# Shaping a nanobody against a possible uridine kinase

A tryptophan on a loop, with a glutamate beside it, marks one part of the site studied here on a possible uridine kinase. Most of the rest is helical surface, mixing charged side chains with small ones. All structures described below, and all gains, losses and neutral effects, are estimated by computation rather than measured.

Target sequence: MDLGLILKWTEEKRKEQSLLIIGIDGCGGAGKSTLANKIKSNFSTVTIVHMDDFYLPSAKIVNENPTNKSIGADFDWKRLLKEVLNPISNGLEGRYKRYDWEKDSLVGSHIVPAGGIVIIEGVYATRQELARMYDLKIWVNCPRETRIKRGIARDGEAARDMWENNWMVAEDMYVESHKPHEFADFIIDGTNNEITNK

Starting nanobody: QVQLVESGGGLVQAGGSLRLSCAASGFSVDDYSMAWFRRAPGKEREFVAAISGYKPMTFYTDSVKGRFTISRDHAKNTVSLQMNSLRPEDTAVYYCAAEEWTEDEDEVTYYWGQGTRVTVSA

Backbone model:
């Protein structure tokens, strides 16, 4: 478990820079949110931005088999880049709306300071087009069986078809094509809940 | 004690609307995946709609997509099913359910309400 190394790196690096951008990537159910919250609990001035907030409303989703779509097509990574990553990397405040999964629309207004620690957490966060934006890239590894169990526990049994036949298929394509685990600075084991909260 | 009490059923003409409500006690609807199932005469119970306890996300069986909307009311601790453009084939007893899943057991356990009858006349 490299959490201690990540925390030490972060502590030292923030003495050198007013803004740190950390990407936490991994397939759905891998334990990314746990890691993000653990990092947040160890530092002041941490903003977490979730990739799930950048999911496309259903009207904009291409209704095709995931194998026939571009990598991560259902997530608006261009909006993440435009509204969050580019502004803060240029010393400007980020501002974005969140995808509301119940309303199926973009809602609210959320601010990302151009300072402190900003964590981008979620699958596709460190996709090749965004990789250069991060000071640190973390891949959270977890077996498929554990990920699906966690997904269903969180999202309910009704979500099983979407997980197994859509999201996880798309994620497999992402891993094969972009190889985010190979370009990560750290790989964390998300399997055993070794990422404990205090 | 976990209890689910459905209400809002009744008789309605095709094309009409009804709103079902499920009042929960003994737990928070925000902590559980909540679902509606229905049983038509002579048929087995079938899934209609669900809302997860996290995010949340909504799910619908194909025959009701675009016509039914599931929602929660945190203040009243209720889950509702707004049913529009009703058809005679929507006639059924509708059941509210709370989904309990534990990783250790790898299975889903449902808490069920007693049901509310919906009849859609031609």
């Amino acid at each position: 478990m490299d959490l201690g190394l990540i925390l030490k790196w972060t502590e030292e690096k923030r003495k050198e820079q007013s803004l740190l951008i950390i990407g936490i990537d991994g397939c759905g159910g891998a334990g990314k949110s746990t890691l993000a919250n653990k990092i947040k609990s160890n530092f002041s001035t941490v903003t977490i931005v979730h990739m799930d907030d950048f999911y496309l409303p259903s009207a904009k989703i291409v209704n095709e088999n995931p194998t026939n779509k571009s990598i991560g097509a259902d997530f608006d990574w261009k909006r993440l880049l435009k509204e969050v990553l580019n502004p803060i990397s240029n010393g400007l405040e980020g501002r974005y709306k969140r995808y509301d999964w119940e309303k199926d629309s973009l809602v609210g207004s959320h601010i990302v300071p151009a300072g402190g620690i900003v964590i981008i957490e979620g699958v596709y966060a460190t996709r090749q087009e965004l990789a250069r934006m991060y000071d640190l890239k973390i891949w959270v590894n977890c077996p498929r069986e554990t990920r699906i169990k966690r997904g269903i526990a969180r999202d309910g049994e009704a979500a099983r078809d979407m997980w197994e036949n859509n999201w996880m298929v798309a994620e497999d394509m992402y891993v094969e094509s972009h190889k985010p685990h190979e370009f990560a600075d750290f790989i964390i084991d998300g399997t055993n809940n070794e990422i404990t909260n205090k | 004690q976990v209890q689910l009490v459905e209400s809002g059923g009744g008789l309605v003409q095709a094309g009409g609307s009804l709103r079902l409500s499920c009042a929960a006690s003994g737990f928070s609807v925000d902590d559980y995946s909540m679902a509606w199932f229905r049983r038509a005469p002579g048929k087995e119970r079938e899934f209609v709609a669900a809302i997860s306890g996290y995010k949340p996300m909504t799910f619908y069986t194909d025959s009701v997509k675009g016509r039914f909307t599931i929602s929660r009311d945190h203040a009243k601790n209720t889950v509702s099913l707004q049913m529009n453009s009703l058809r005679p084939e929507d006639t059924a007893v509708y059941y509210c359910a709370a989904e309990e899943w534990t990783e250790d057991e790898d299975e889903v356990t449902y808490y069920w309400g007693q049901g509310t009858r919906v009849t859609v006349s031609a």

Numbering is sequential along each chain, with no antibody scheme applied. The nanobody's CDR2 loop meets target Trp101 and Glu102 and extends to Asp155 and Ala158, while CDR3 lies against the stretch from target Lys149 to Glu157. Each mutant is built from and compared with the current lead, the best design so far.

## 1. I51H

Ile51 in the binder's CDR2 rests against target Glu102. Replacing it with histidine is predicted to be damaging. The mutant cannot be placed reliably on the target, so its contacts are unknown, but a polar ring may fit poorly where a branched aliphatic group sat.

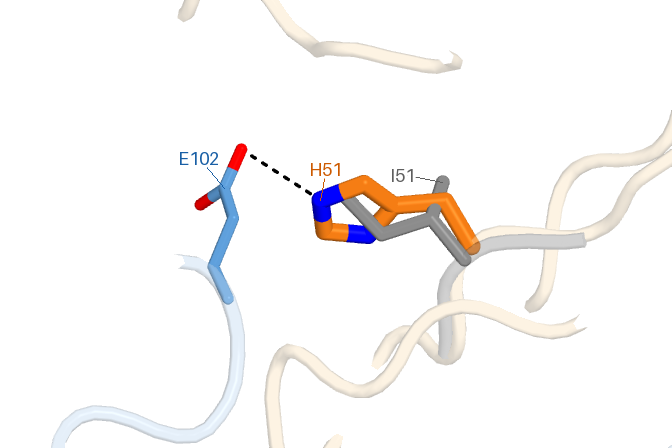
I51H beside target Glu102, with the old side chain in gray, the new one in orange and the target in blue. These views use one predicted model apiece and draw its polar contacts as dashes; the text counts only contacts that most of the models share.

## 2. S52R/Y54K

In CDR2, Ser52 contacts target Asp155, and Tyr54 lies against target Arg154. With both made basic, predicted affinity decreases sharply. No dependable binding geometry emerges. Arginine may be too large for the serine's space, and lysine may be repelled by Arg154, but their effects cannot be separated.

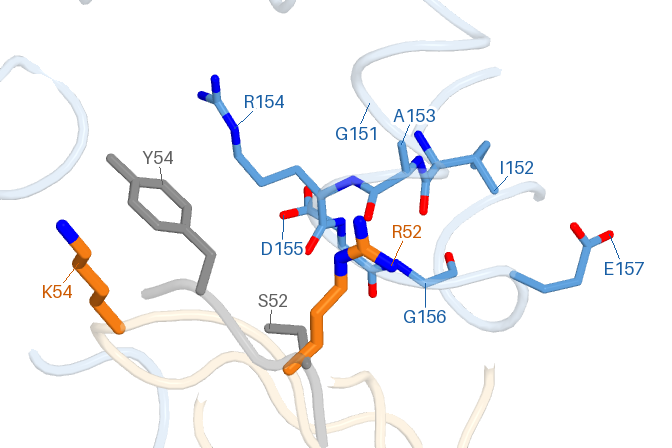
S52R/Y54K overlaid on the lead's pose, with target residues Gly151 to Glu157.

## 3. F59Q

The ring of CDR2 Phe59 covers target Ala158 and Ala159. Glutamine here is expected to reduce affinity greatly. The resulting complex is uncertain, though a polar amide is plausibly a poor partner for alanine methyl groups.

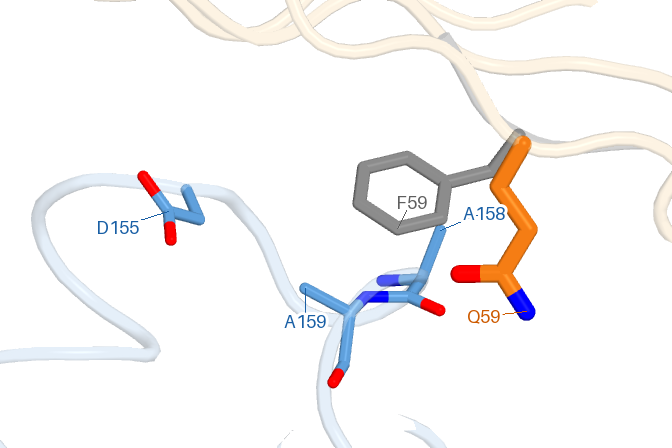
F59Q overlaid on the lead's pose, with target Asp155, Ala158 and Ala159.

## 4. F59Y/Y110L

This mutant adds a hydroxyl to the same ring over the alanines and puts leucine in place of CDR3 Tyr110, which only grazes target Glu157. Predicted binding is much reduced, and no trustworthy pose is found. Burying a hydroxyl on a nonpolar patch could be costly, although losing Tyr110 might also unsettle CDR3.

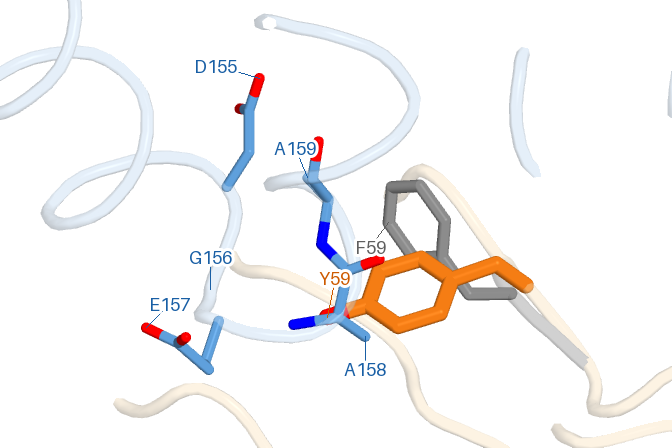
F59Y overlaid on the lead's pose, with target residues Asp155 to Ala159.

## 5. K55P

Lys55 in CDR2 forms a salt bridge with target Asp52 and leans on target Trp101. Proline is predicted to be severely damaging, leaving the binder's placement unresolved. It has neither lysine's charge nor its reach, and its ring may also distort the loop.

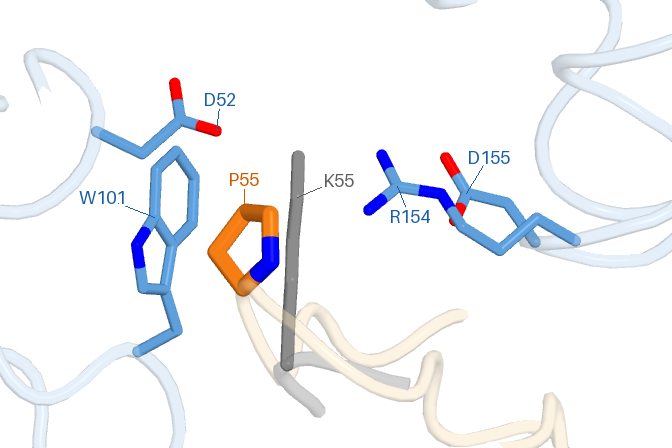
K55P with target Asp52, Trp101, Arg154 and Asp155.

## 6. S33N/M57R

Ser33 in CDR1 lightly brushes target Arg154, Asp155 and Gly156, while CDR2 Met57 nestles among target Trp101, Asp155 and Trp167. Together, the changes are expected to reduce affinity. Without a reliable structure, one can only suggest that the tryptophans prefer a neutral, hydrophobic neighbor; the asparagine may also contribute.

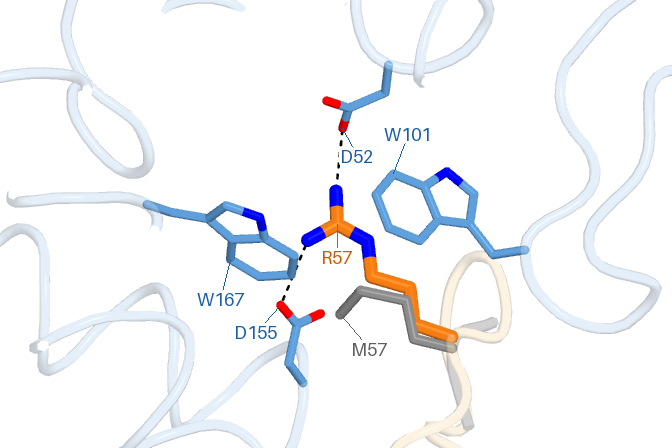
M57R with target Asp52, Trp101, Asp155 and Trp167.

## 7. P56G

Pro56 in CDR2 sits against target Glu102, and their backbones share a hydrogen bond. Glycine is predicted to be advantageous, and this mutant replaces the starting design as the current lead.

The proline's packing disappears, but the hydrogen bond remains, and binder framework residue Arg72 gains a salt bridge to Glu102. Glycine probably gives the loop the room or freedom to permit this pairing.

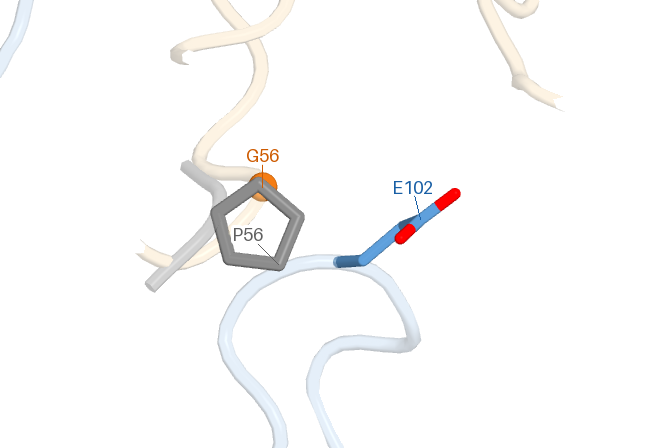
P56G beside target Glu102.

## 8. E99S

Glu99 in CDR3 touches target Gly156 and hydrogen-bonds to the backbone of target Glu157. When it is shortened to serine, predicted affinity falls steeply. The pose is too uncertain to interpret, but serine probably cannot reach that backbone.

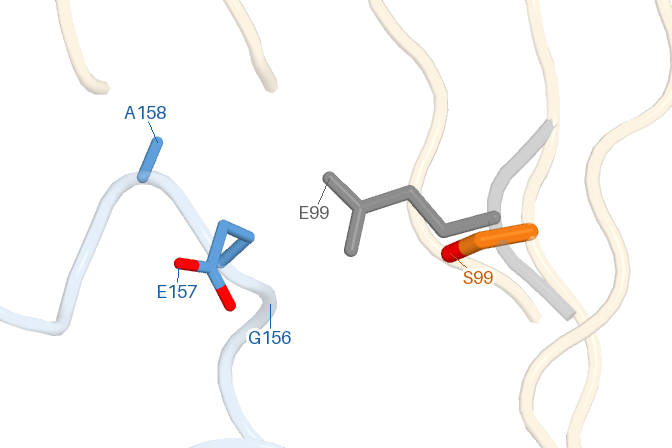
E99S overlaid on the lead's pose, with target Gly156, Glu157 and Ala158.

## 9. E99Y

Tyrosine offers a larger replacement for the same glutamate facing target Gly156 and Glu157. It is predicted to be highly damaging, again without a credible complex. Reach alone therefore seems insufficient: the site may need the shape and hydrogen-bond accepting ability of a carboxylate.

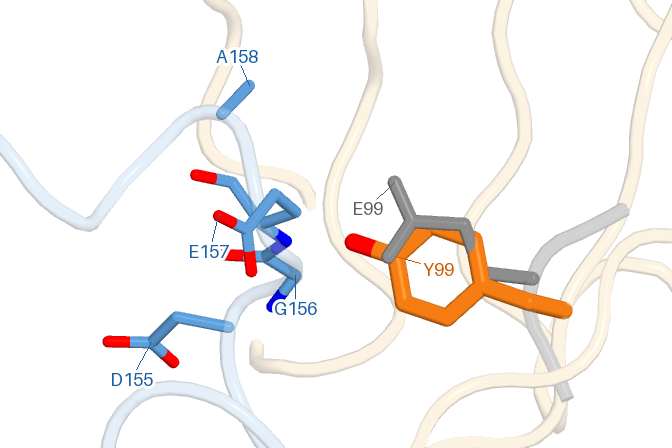
E99Y overlaid on the lead's pose, with target residues Asp155 to Ala158.

## 10. T58K

Thr58 in CDR2 has no persistent contact with the target. With lysine here, predicted binding is greatly improved, and T58K joins P56G in the current lead.

Lys58 lies along target Glu102 and hydrogen-bonds to its backbone, while binder Arg72 now also packs against that glutamate. The longer, positive side chain likely spans a gap to this acidic loop that threonine could not.

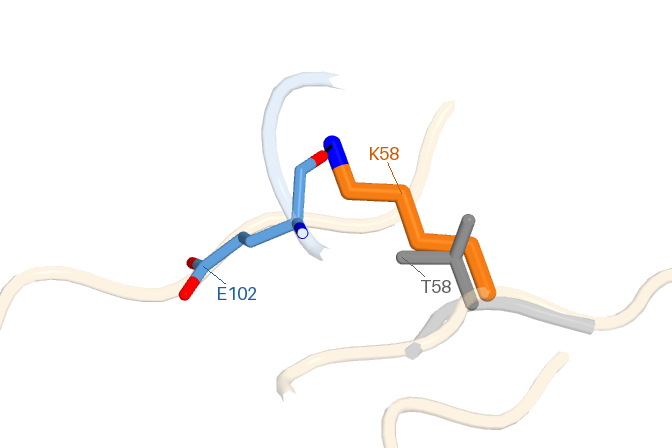
T58K beside target Glu102.

## 11. G56K

In the current lead, CDR2 Gly56 makes only glancing contact with target Trp101 and Glu102. Introducing lysine is expected to reduce affinity, so glycine stays.

Lys56 reaches Glu102, but binder Lys58 loses its hydrogen bond and packing there, and Arg72 loses its packing too. The side chains appear to compete for space. Since glycine also outperforms proline, this position may work best without a side chain.

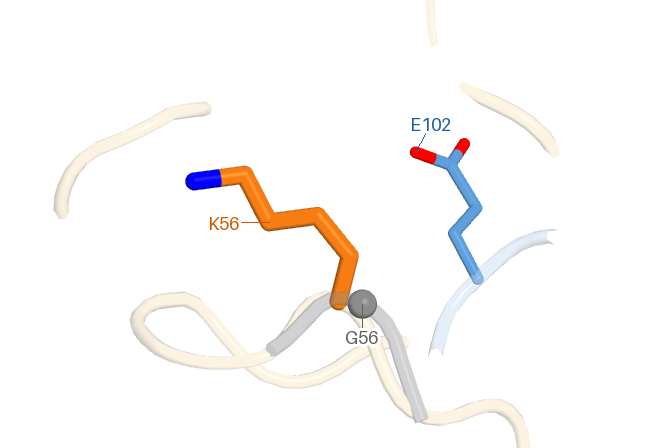
G56K beside target Glu102.

## 12. S33H/V108P

Binder Ser33 skims target Arg154 to Gly156, and CDR3 Val108 rests on target Glu157. With histidine and proline in their respective places, predicted affinity increases, and both changes enter the current lead.

His33 hydrogen-bonds to the backbone of target Ala153, Arg154 and Gly156 and presses against Asp155 and Gly156. Pro108 makes no lasting contact, and binder Asp106 loses its packing against target Lys149 while keeping their salt bridge. The contacts suggest histidine as the source of the gain, but neither change is tested alone.

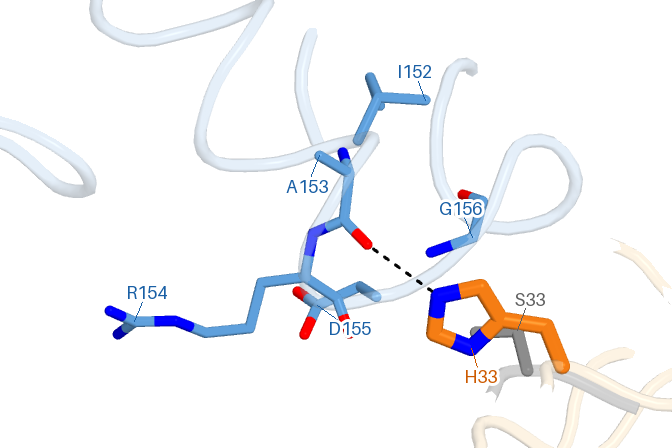
S33H with target residues Ile152 to Gly156.

## 13. F59M

Methionine keeps CDR2 position 59 hydrophobic but removes the ring that spans target Ala158 and Ala159. Predicted binding is reduced.

Met59 holds Ala158 but not Ala159, and binder His33 loses its bond to the target Arg154 backbone, although binder Pro108 gains contact with target Glu157. Taken with the glutamine and tyrosine mutants, this suggests that a flat, wholly nonpolar ring suits the patch best.

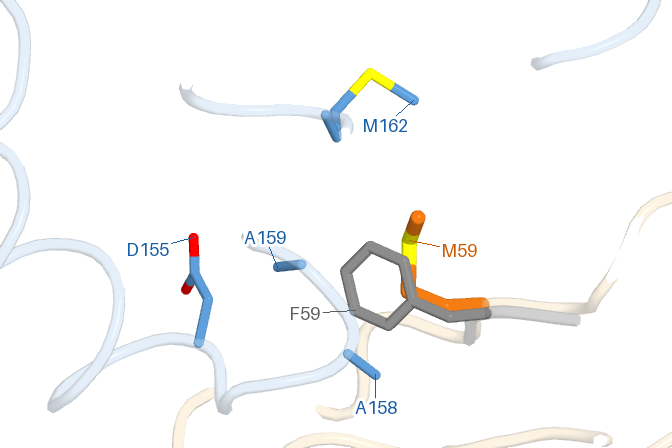
F59M with target Asp155, Ala158, Ala159 and Met162.

## 14. E99N/E105W

Both changes lie in CDR3, where Glu99 contacts target Gly156 and Glu157, bonding to the latter's backbone, and Glu105 scarcely reaches target Lys149. The pair is predicted to be strongly damaging.

Trp105 settles against target Lys149 and Ala153, but Asn99 has no stable contact, and the binder's own Trp101 loses its packing against target Ile152. Losing Glu99 is a likely cause, given mutants 8 and 9, though the added tryptophan may share responsibility.

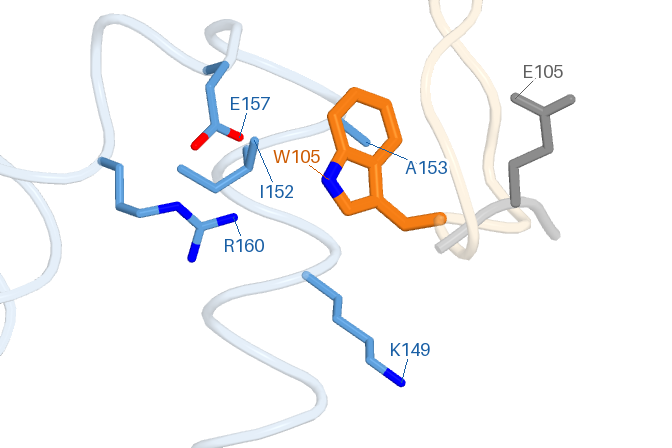
E105W with target Lys149, Ile152, Ala153, Glu157 and Arg160.

## 15. D106I

Asp106 in CDR3 forms a salt bridge with target Lys149. Isoleucine is predicted to be tolerated, with essentially unchanged binding, and the current lead keeps aspartate. Ile106 gives up the bridge and merely brushes target Arg160. The ion pair may contribute little, as is common when water competes for both charges.

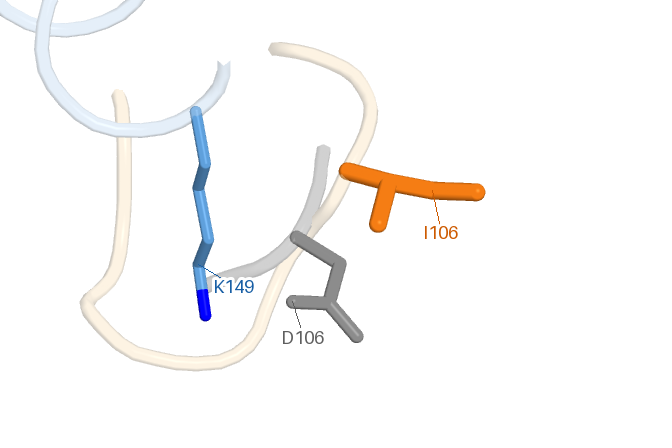
D106I beside target Lys149.

## The resulting design and what the target favors

The best design carries S33H/P56G/T58K/V108P. Its predicted binding is greatly improved over the start, and its interface is modelled with confidence.

Final nanobody: QVQLVESGGGLVQAGGSLRLSCAASGFSVDDYHMAWFRRAPGKEREFVAAISGYKGMKFYTDSVKGRFTISRDHAKNTVSLQMNSLRPEDTAVYYCAAEEWTEDEDEPTYYWGQGTRVTVSA

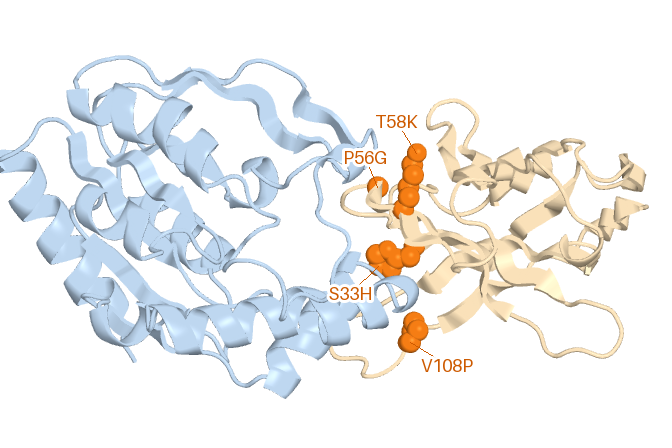
The final complex, with the target in pale blue, the binder in pale orange and side chains that differ from the start as orange spheres.

Around target Trp101 and Glu102, the predictions favor well-placed positive side chains on the binder: Lys55 toward target Asp52, and Lys58 and Arg72 toward Glu102, with Gly56 leaving room. They favor hydrophobic Ile51 and, less certainly, Met57 nearby, and Phe59 over target Ala158 and Ala159.

Along the target backbone from Ala153 to Glu157, they favor hydrogen-bonding partners: binder Glu99 above all, and His33, assessed only together with Pro108. Binder position 106 appears more permissive.

The predictions argue against replacing Glu99 or Phe59, placing proline at position 55, or crowding position 56. They also discourage adding positive charge indiscriminately, as the mutants with basic residues at binder positions 52, 54, 56 and 57 suggest. Even beside acidic residues, a charge seems useful only where its side chain fits.